Single replacements in a nanobody against glucose-1-phosphate adenylyltransferase

Our target was glucose-1-phosphate adenylyltransferase from Chloroflexota, possibly just one domain of it.

The target sequence was: MQLTNAADLLALNRHYLTTGGDTPQLAPRTVGQHTHLITPLRIEEGTTIGPGCVIGPRVYIERNCRIGADVLIKDAVILRDTVIEDGKQVVGEVVS

The starting nanobody sequence was: QVQLVESGGGLVQAGGSLRLSCAASGFTFSIDAMAWYRQAPGKEREWVAAIIIYVDSIRYADSVKGRFTISRDNAKNTVYLQMNSLKPEDTAVYYCNVIAETSPYRTGQYWGQGTQVTVSA

Backbone model:
């Protein structure tokens, strides 16, 4: 498969997460209180997630991201070393 | 096609109250979240309050906790923001925001045109 834009990456992510095997899916360094993690979901190591977030379904967060408080992420890919500020909504997109 | 119509803005004196409404239409699958944002002159748009429907959760920004209340009417696909004890720093254009599935596995984010709230000293 040749990935040429964000739409292709989102489609690959959706397919991988919904058909993927037994791989480590949740390795965040910290997860704040009252945060909801909704599968299918993958979070790589080094990532921090603030309180009151809703993460998932169909979300892939690469390593060393910093997710603030009260963030909504759905149908999205968060590329490595990304900062998502408090109260942001990341939906149907790839963020870097 | 998705449409959002805000109403209820206006001019009010400090300490007063306003109630904003946002009616959503054109959705074919489900509404996942409804929220209010605001943008003051010369500032970035900031989050105010949200209802995250698919986990039944309500959130408020610290600056409005205890003064603002978000609610919705499921039958009318309408979200409300009751704003009490208004301060001049609450002056902004208030935007309705909706997160919805418009087809299987396709989730989008939609914005209204905004309604002006002006709080005089």
């Amino acid at each position: 498969m040749q990935l040429t834009n964000a739409a292709d990456l989102l489609a690959l992510n959706r397919h991988y997460l919904t058909t993927g095997g037994d791989t480590p899916q949740l390795a965040p360094r910290t997860v704040g209180q009252h945060t909801h993690l909704i599968t299918p979901l993958r979070i790589e190591e080094g990532t921090t997630i603030g309180p009151g977030c809703v993460i998932g379904p169909r979300v892939y967060i690469e390593r060393n991201c910093r997710i603030g408080a009260d963030v909504l992420i759905k149908d999205a890919v968060i590329l490595r070393d990304t900062v998502i500020e408090d109260g942001k909504q990341v939906v149907g997109e790839v963020v870097s | 096609q998705v449409q959002l119509v805000e109403s209820g803005g206006g001019l009010v004196q400090a300490g007063g109250s306003l109630r904003l409404s946002c009616a959503a239409s054109g959705f074919t699958f489900s509404i996942d979240a409804m929220a209010w944002y605001r943008q003051a002159p010369g500032k970035e748009r900031e989050w105010v309050a949200a209802i995250i429907i698919y986990v039944d959760s309500i959130r408020y920004a610290d600056s409005v906790k205890g003064r603002f209340t978000i609610s919705r009417d499921n039958a009318k696909n309408t979200v409300y923001l009751q704003m009490n004890s208004l301060k001049p720093e609450d002056t902004a254009v208030y935007y309705c925001n909706v997160i919805a599935e418009t087809s299987p596995y396709r989730t989008g984010q939609y914005w209204g045109q905004g309604t002006q709230v002006t709080v005089s000293a």

Every structure and binding effect described here was predicted by computer, and none was measured.

The first candidate, S57A, strengthened the predicted association with the target relative to the starting design. Ser57, in the binder's CDR2, only grazed target His36, and alanine did the same. Elsewhere, binder Arg59 settled against target Asp70, while binder Glu101 lost its salt bridge to target Arg58. These contacts did not make clear why removing a hydroxyl helped, but the design with Ala57 became the running best.

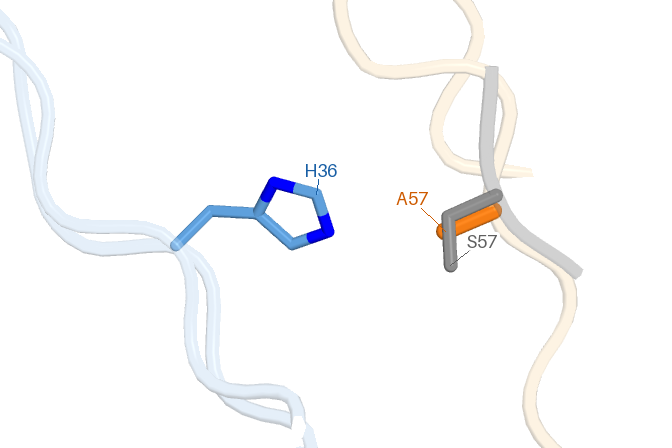
S57A beside target His36, with the old side chain in gray, the new one in orange and the target in blue. In every panel, a dashed line is a polar contact in that particular model; the text follows the consensus of the predictions, so the two can differ.

The I52L variant was predicted to bind far less tightly than the running best. Ile52, also in CDR2, had rested against target Val54, and with leucine the binder could not be placed reliably on the target. The two side chains differ in where they branch, not in size, so this hydrophobic contact probably depended on shape. Ile52 stayed.

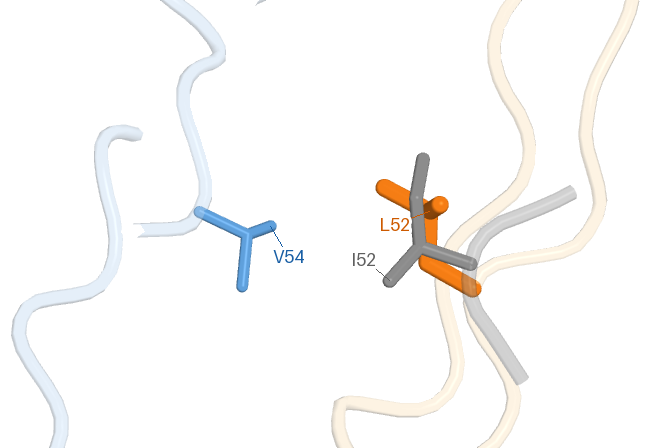
I52L, shown with target Val54.

For T107S, the computed verdict was little change. Thr107, in CDR3, hydrogen-bonded to target Lys74 and Asp75 and lay against both, as well as Val91. Serine kept the side-chain hydrogen bonds, but lost a backbone hydrogen bond to Asp75 and the packing with Lys74 and Val91. Meanwhile, binder Ile52 reached target Leu72, and binder Tyr54 traded Leu72 for Lys74. The methyl group seemed dispensable while the hydroxyl remained. The replacement was not adopted.

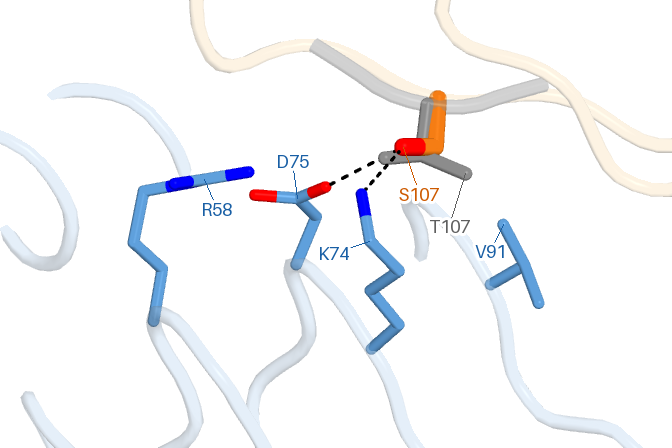
T107S among target Arg58, Lys74, Asp75 and Val91.

The R106S form was expected to grip the target about as tightly as the running best. Arg106, in CDR3, leaned on target Arg14, which put like charges close together. Serine gave up that contact and merely brushed target Asp75. Relief from repulsion may have offset the lost packing, and Arg106 was retained.

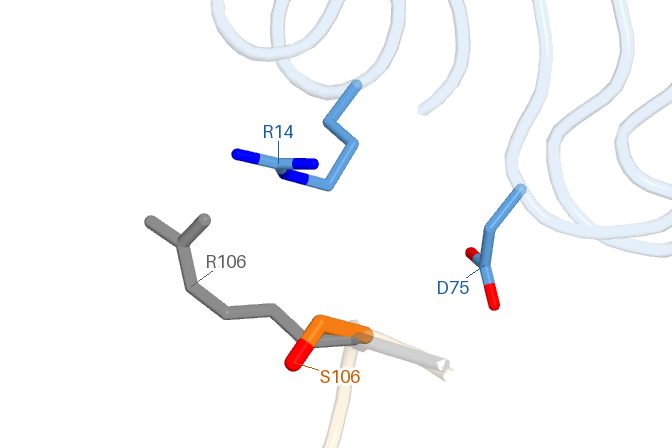
R106S with target Arg14 and Asp75.

Relative to the running best, D32N weakened the modelled association. Asp32, in CDR1, formed a salt bridge with target Lys74. Asparagine made a hydrogen bond there instead, and binder Tyr54 gained contact with the same lysine. This short, neutral amide was apparently a poorer partner for Lys74 than the carboxylate, so Asp32 stayed.

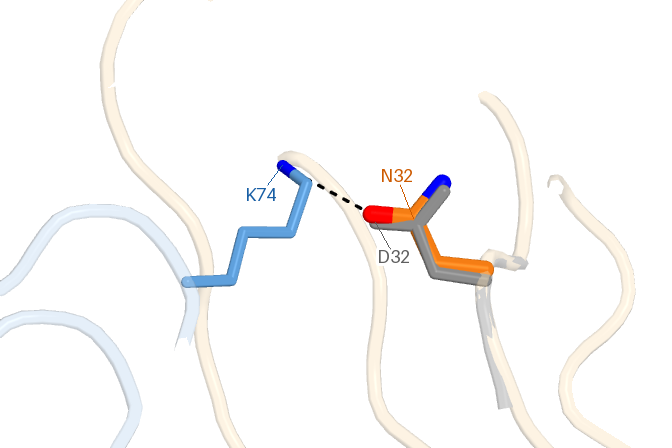
D32N next to target Lys74.

The A33H variant was predicted to bind much less tightly than the running best. Ala33, in CDR1, made only glancing contact with target Leu72, yet histidine left the binder without a dependable docked position. A residue can touch very little and still need to be small, and here there was probably no room for a ring. Alanine was kept.

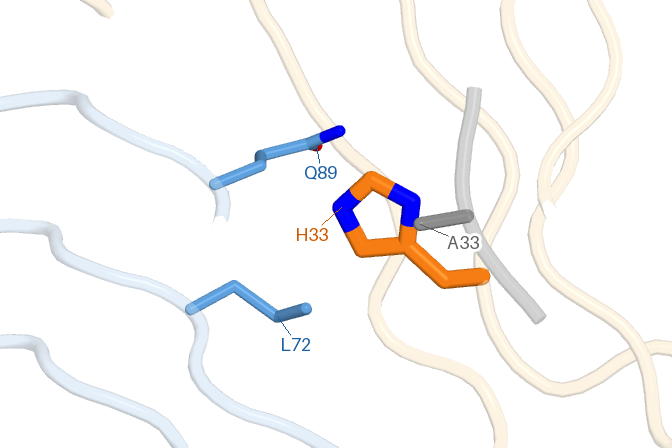
A33H with target Leu72 and Gln89.

For T107I, the computed verdict was strongly detrimental. The binder's CDR3 threonine had offered its hydroxyl to target Lys74 and Asp75, and with isoleucine no convincing complex emerged. Isoleucine is larger and has no hydroxyl, so either crowding or lost hydrogen bonds could have been responsible. The candidate was set aside.

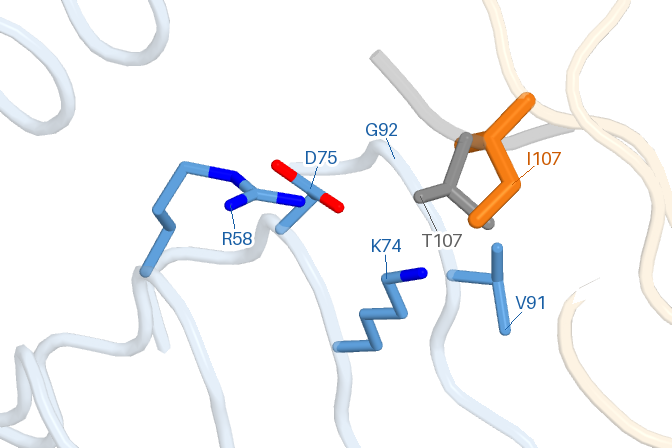
T107I among target Arg58, Lys74, Asp75, Val91 and Gly92.

The T107V form was expected to grip the target far less tightly than the running best. It too gave no reliable placement, but it told us more. Valine has nearly the shape of threonine, with a methyl where the hydroxyl would be. Extra bulk could hardly be blamed, which pointed to the hydrogen bonds with target Lys74 and Asp75 as the important feature. The running best was unchanged.

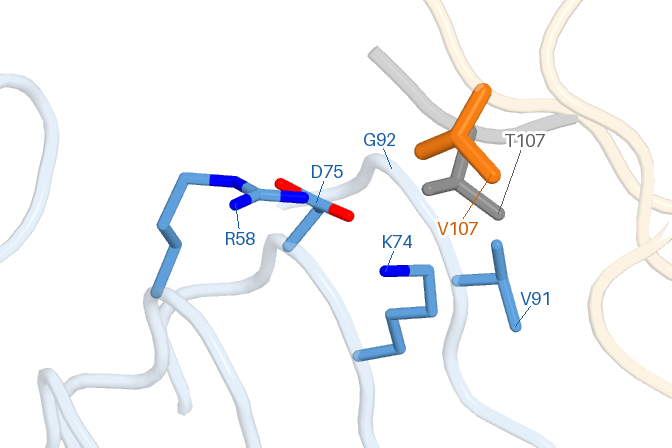
T107V, shown with target Arg58, Lys74, Asp75, Val91 and Gly92.

Relative to the running best, E101W greatly weakened the predicted association. Glu101, in CDR3, had formed a salt bridge with target Lys74, whereas the tryptophan variant gave no arrangement certain enough to read contacts from. A large, neutral ring probably suited this positively charged spot poorly, although the effects of charge and size could not be separated. Glu101 remained.

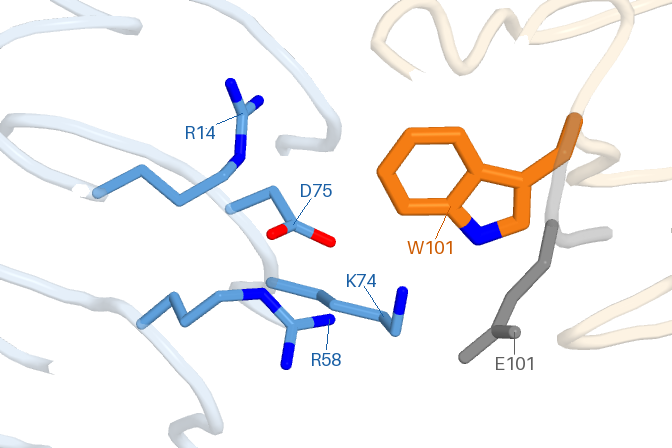
E101W with target Arg14, Arg58, Lys74 and Asp75.

The I99V variant was predicted to bind more tightly than the running best. Ile99, in CDR3, sat against target Gln89 and Val91. Valine kept Val91 and exchanged Gln89 for Leu72, so that its partners on these target strands were all hydrophobic. Binder Glu101 also regained its salt bridge to target Arg58, and binder Gln109 gained a hydrogen bond to the backbone of target Gln89. Perhaps the shorter side chain let the loop seat more comfortably. Val99 was carried forward alongside Ala57.

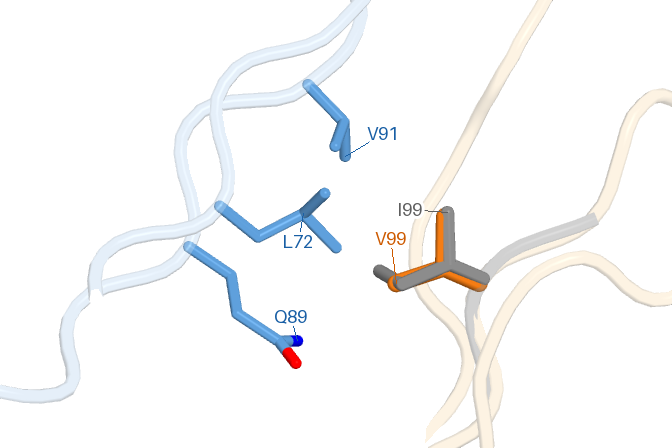
I99V among target Leu72, Gln89 and Val91.

When I52L was tried on this new running best, the computed verdict was strongly detrimental. Binder Ile52 now touched both target Val54 and Leu72, and leucine once more left the binding position uncertain. Seeing this in a second background supported the idea that the patch favored isoleucine's branching, and Ile52 was kept.

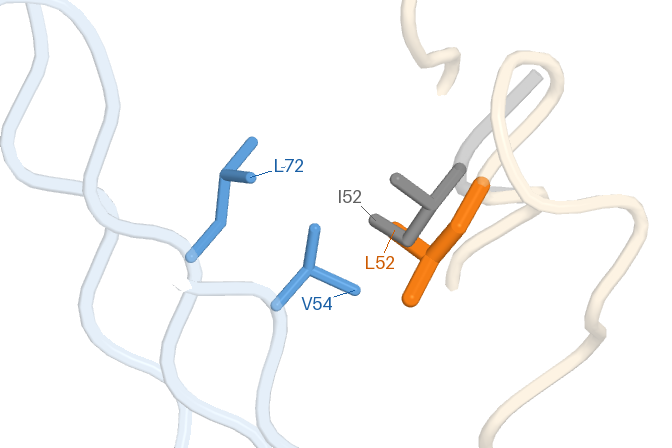
I52L beside target Val54 and Leu72.

The T107S form, now made with Val99 present, was expected to grip the target more tightly than the running best. As before, serine held the hydrogen bonds to target Lys74 and Asp75 and stayed against Asp75, while giving up packing with Lys74 and Val91. Binder Arg106 gained contact with target Arg14, and the binder's framework Tyr37 lost its hydrogen bond to target Gln89. Those shifts did not obviously explain the gain. Still, the same replacement had been neutral with Ile99, which suggested that the two CDR3 positions influenced each other. Ser107 joined the running best.

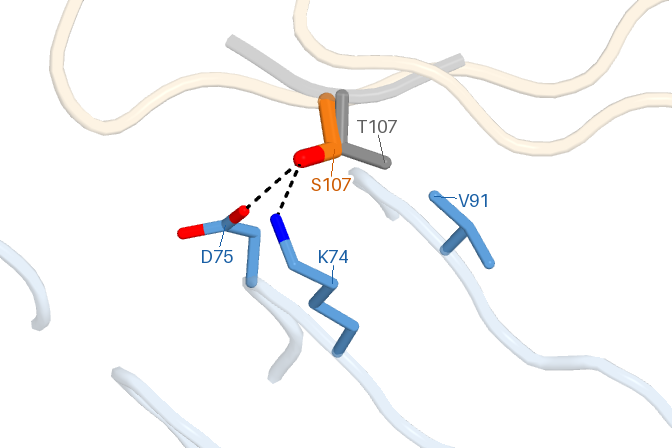
T107S with target Lys74, Asp75 and Val91.

Relative to the running best, V55Y sharply weakened the modelled association. Val55, in CDR2, lay against target His36, Ile38 and Val54, and tyrosine touched the same residues. The differences appeared elsewhere. Binder Tyr54 lost contact with target Ile38 and Val54, and binder Asp32 lost its salt bridge to target Lys74. The larger ring seemed to have displaced its neighbor, and new hydrogen bonds from binder Ser107 to target Arg58 and Asp75 did not compensate. Val55 stayed.

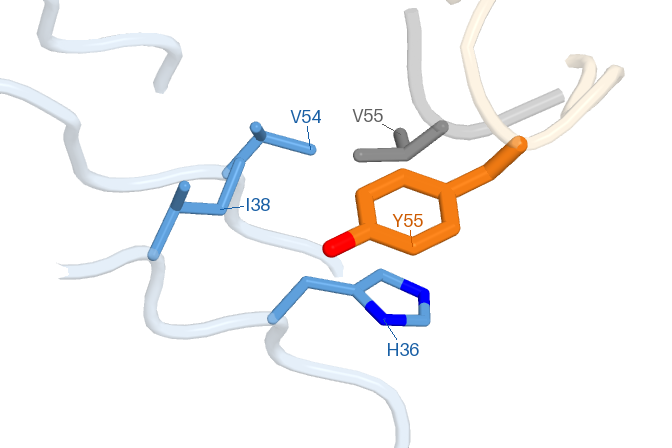
V55Y among target His36, Ile38 and Val54.

The R59D variant was predicted to bind far less tightly than the running best. Arg59, in CDR2, hydrogen-bonded to the backbone of target His34 and Gly52, rested against Gly52 and Asp70, and formed a salt bridge with Asp70. Aspartate made none of those contacts and placed its negative charge near that of Asp70. Shorter reach and reversed charge probably both hurt among these target loops, and arginine was retained.

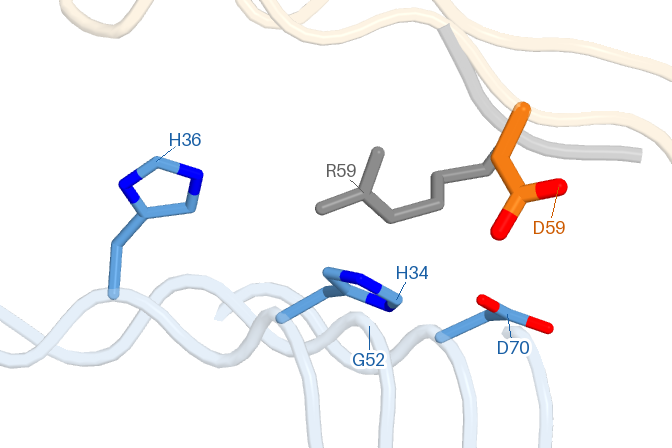
R59D with target His34, His36, Gly52 and Asp70.

For V99Y, the computed verdict was a large loss. The binder's CDR3 valine had nestled against target Leu72 and Val91, but tyrosine yielded no trustworthy bound structure. Together with the earlier preference for valine over isoleucine, this suggested a tight space best filled by a compact hydrophobic group. Val99 was kept.

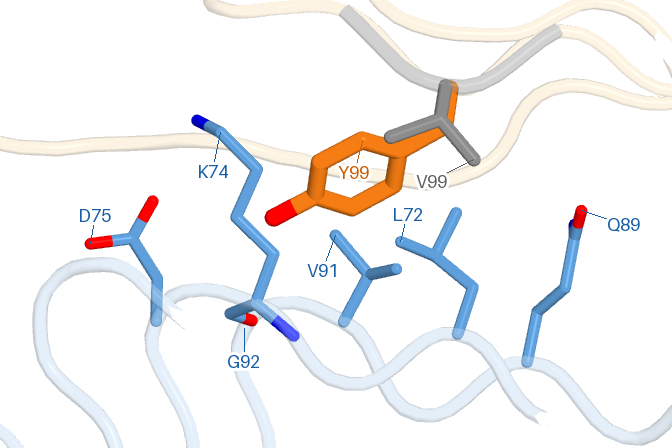
V99Y laid onto the earlier design's pose, with target Leu72, Lys74, Asp75, Gln89, Val91 and Gly92.

The D32Q form was expected to grip the target about as tightly as the running best. The salt bridge from binder Asp32 to target Lys74 gave way to simple packing between glutamine and the lysine. So a negative charge did not seem essential at this CDR1 position. Glutamine's extra length may have allowed a compensating contact that asparagine could not make, though the two were tried in different backgrounds. Asp32 remained.

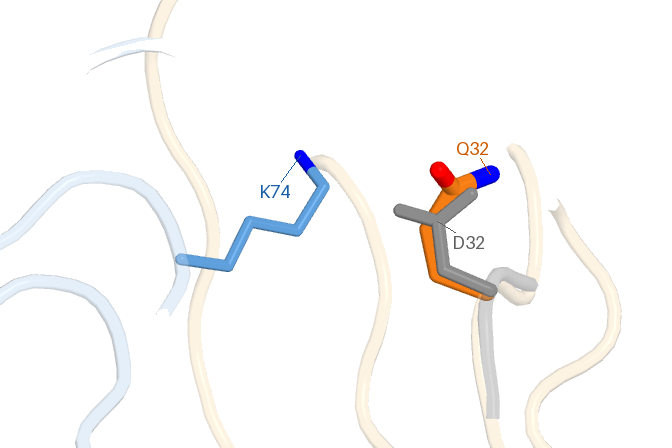
D32Q next to target Lys74.

Relative to the running best, Y54G greatly weakened the predicted association. Tyr54, in CDR2, had spread across target Ile38, Val54, Pro57, Leu72 and Lys74 and hydrogen-bonded to the backbone of Gly56. Glycine made no lasting contact, and binder Val55 also came away from target Val54. Binder Ser107 lost its side-chain hydrogen bonds to target Lys74 and Asp75, instead leaning on Lys74, bonding to Arg58 and reaching Asp75 through a backbone hydrogen bond. The tyrosine appeared to anchor the binder on this largely hydrophobic patch, and it was kept.

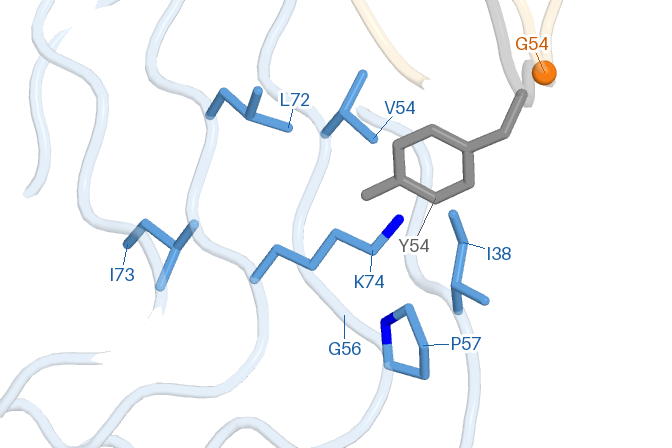
Y54G among target Ile38, Val54, Gly56, Pro57, Leu72, Ile73 and Lys74.

The best design overall was therefore S57A+I99V+T107S. It was predicted to bind far better than the starting nanobody, with moderate confidence in the modelled interface.

Its sequence was: QVQLVESGGGLVQAGGSLRLSCAASGFTFSIDAMAWYRQAPGKEREWVAAIIIYVDAIRYADSVKGRFTISRDNAKNTVYLQMNSLKPEDTAVYYCNVVAETSPYRSGQYWGQGTQVTVSA

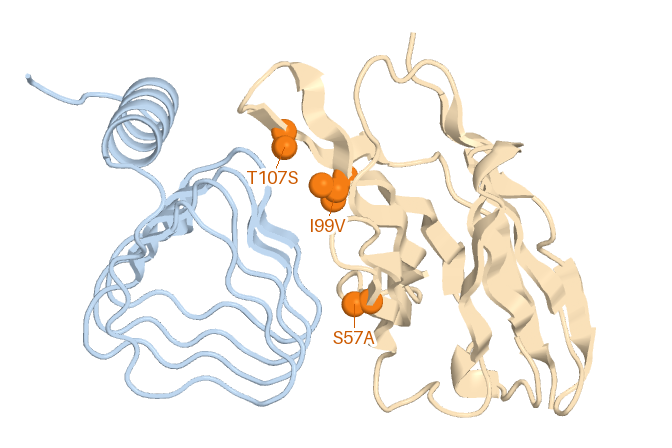
The whole final complex, with the target in pale blue, the binder in pale orange and the side chains of S57A+I99V+T107S as orange spheres.

So what did this target want from a binder? On its hydrophobic surface, the predictions favored closely fitted shapes. Binder Tyr54 covered the patch around target Ile38, Val54, Pro57 and Leu72, flanked by binder Ile52 and Val55, while a compact valine at binder position 99 met target Leu72 and Val91. Alanine was preferred to the alternatives tried at binder positions 33 and 57.

At the charged sites, the predictions favored a long, positive arginine at binder position 59 for target Asp70, glutamate at 101 for target Lys74, and a small hydroxyl side chain at 107 for target Lys74 and Asp75, preferably serine once Val99 was present. Binder position 32 accepted aspartate or glutamine but did worse with asparagine, and position 106 tolerated serine. Binder Tyr37, Trp47, Asn97, Tyr105 and Gln109 also contacted the target, but were never varied.

Above all, the predictions favored avoiding large rings at binder positions 33, 55, 99 and 101, leucine at 52, a negative charge at 59, a purely hydrophobic side chain at 107, and removal of the side chain at 54.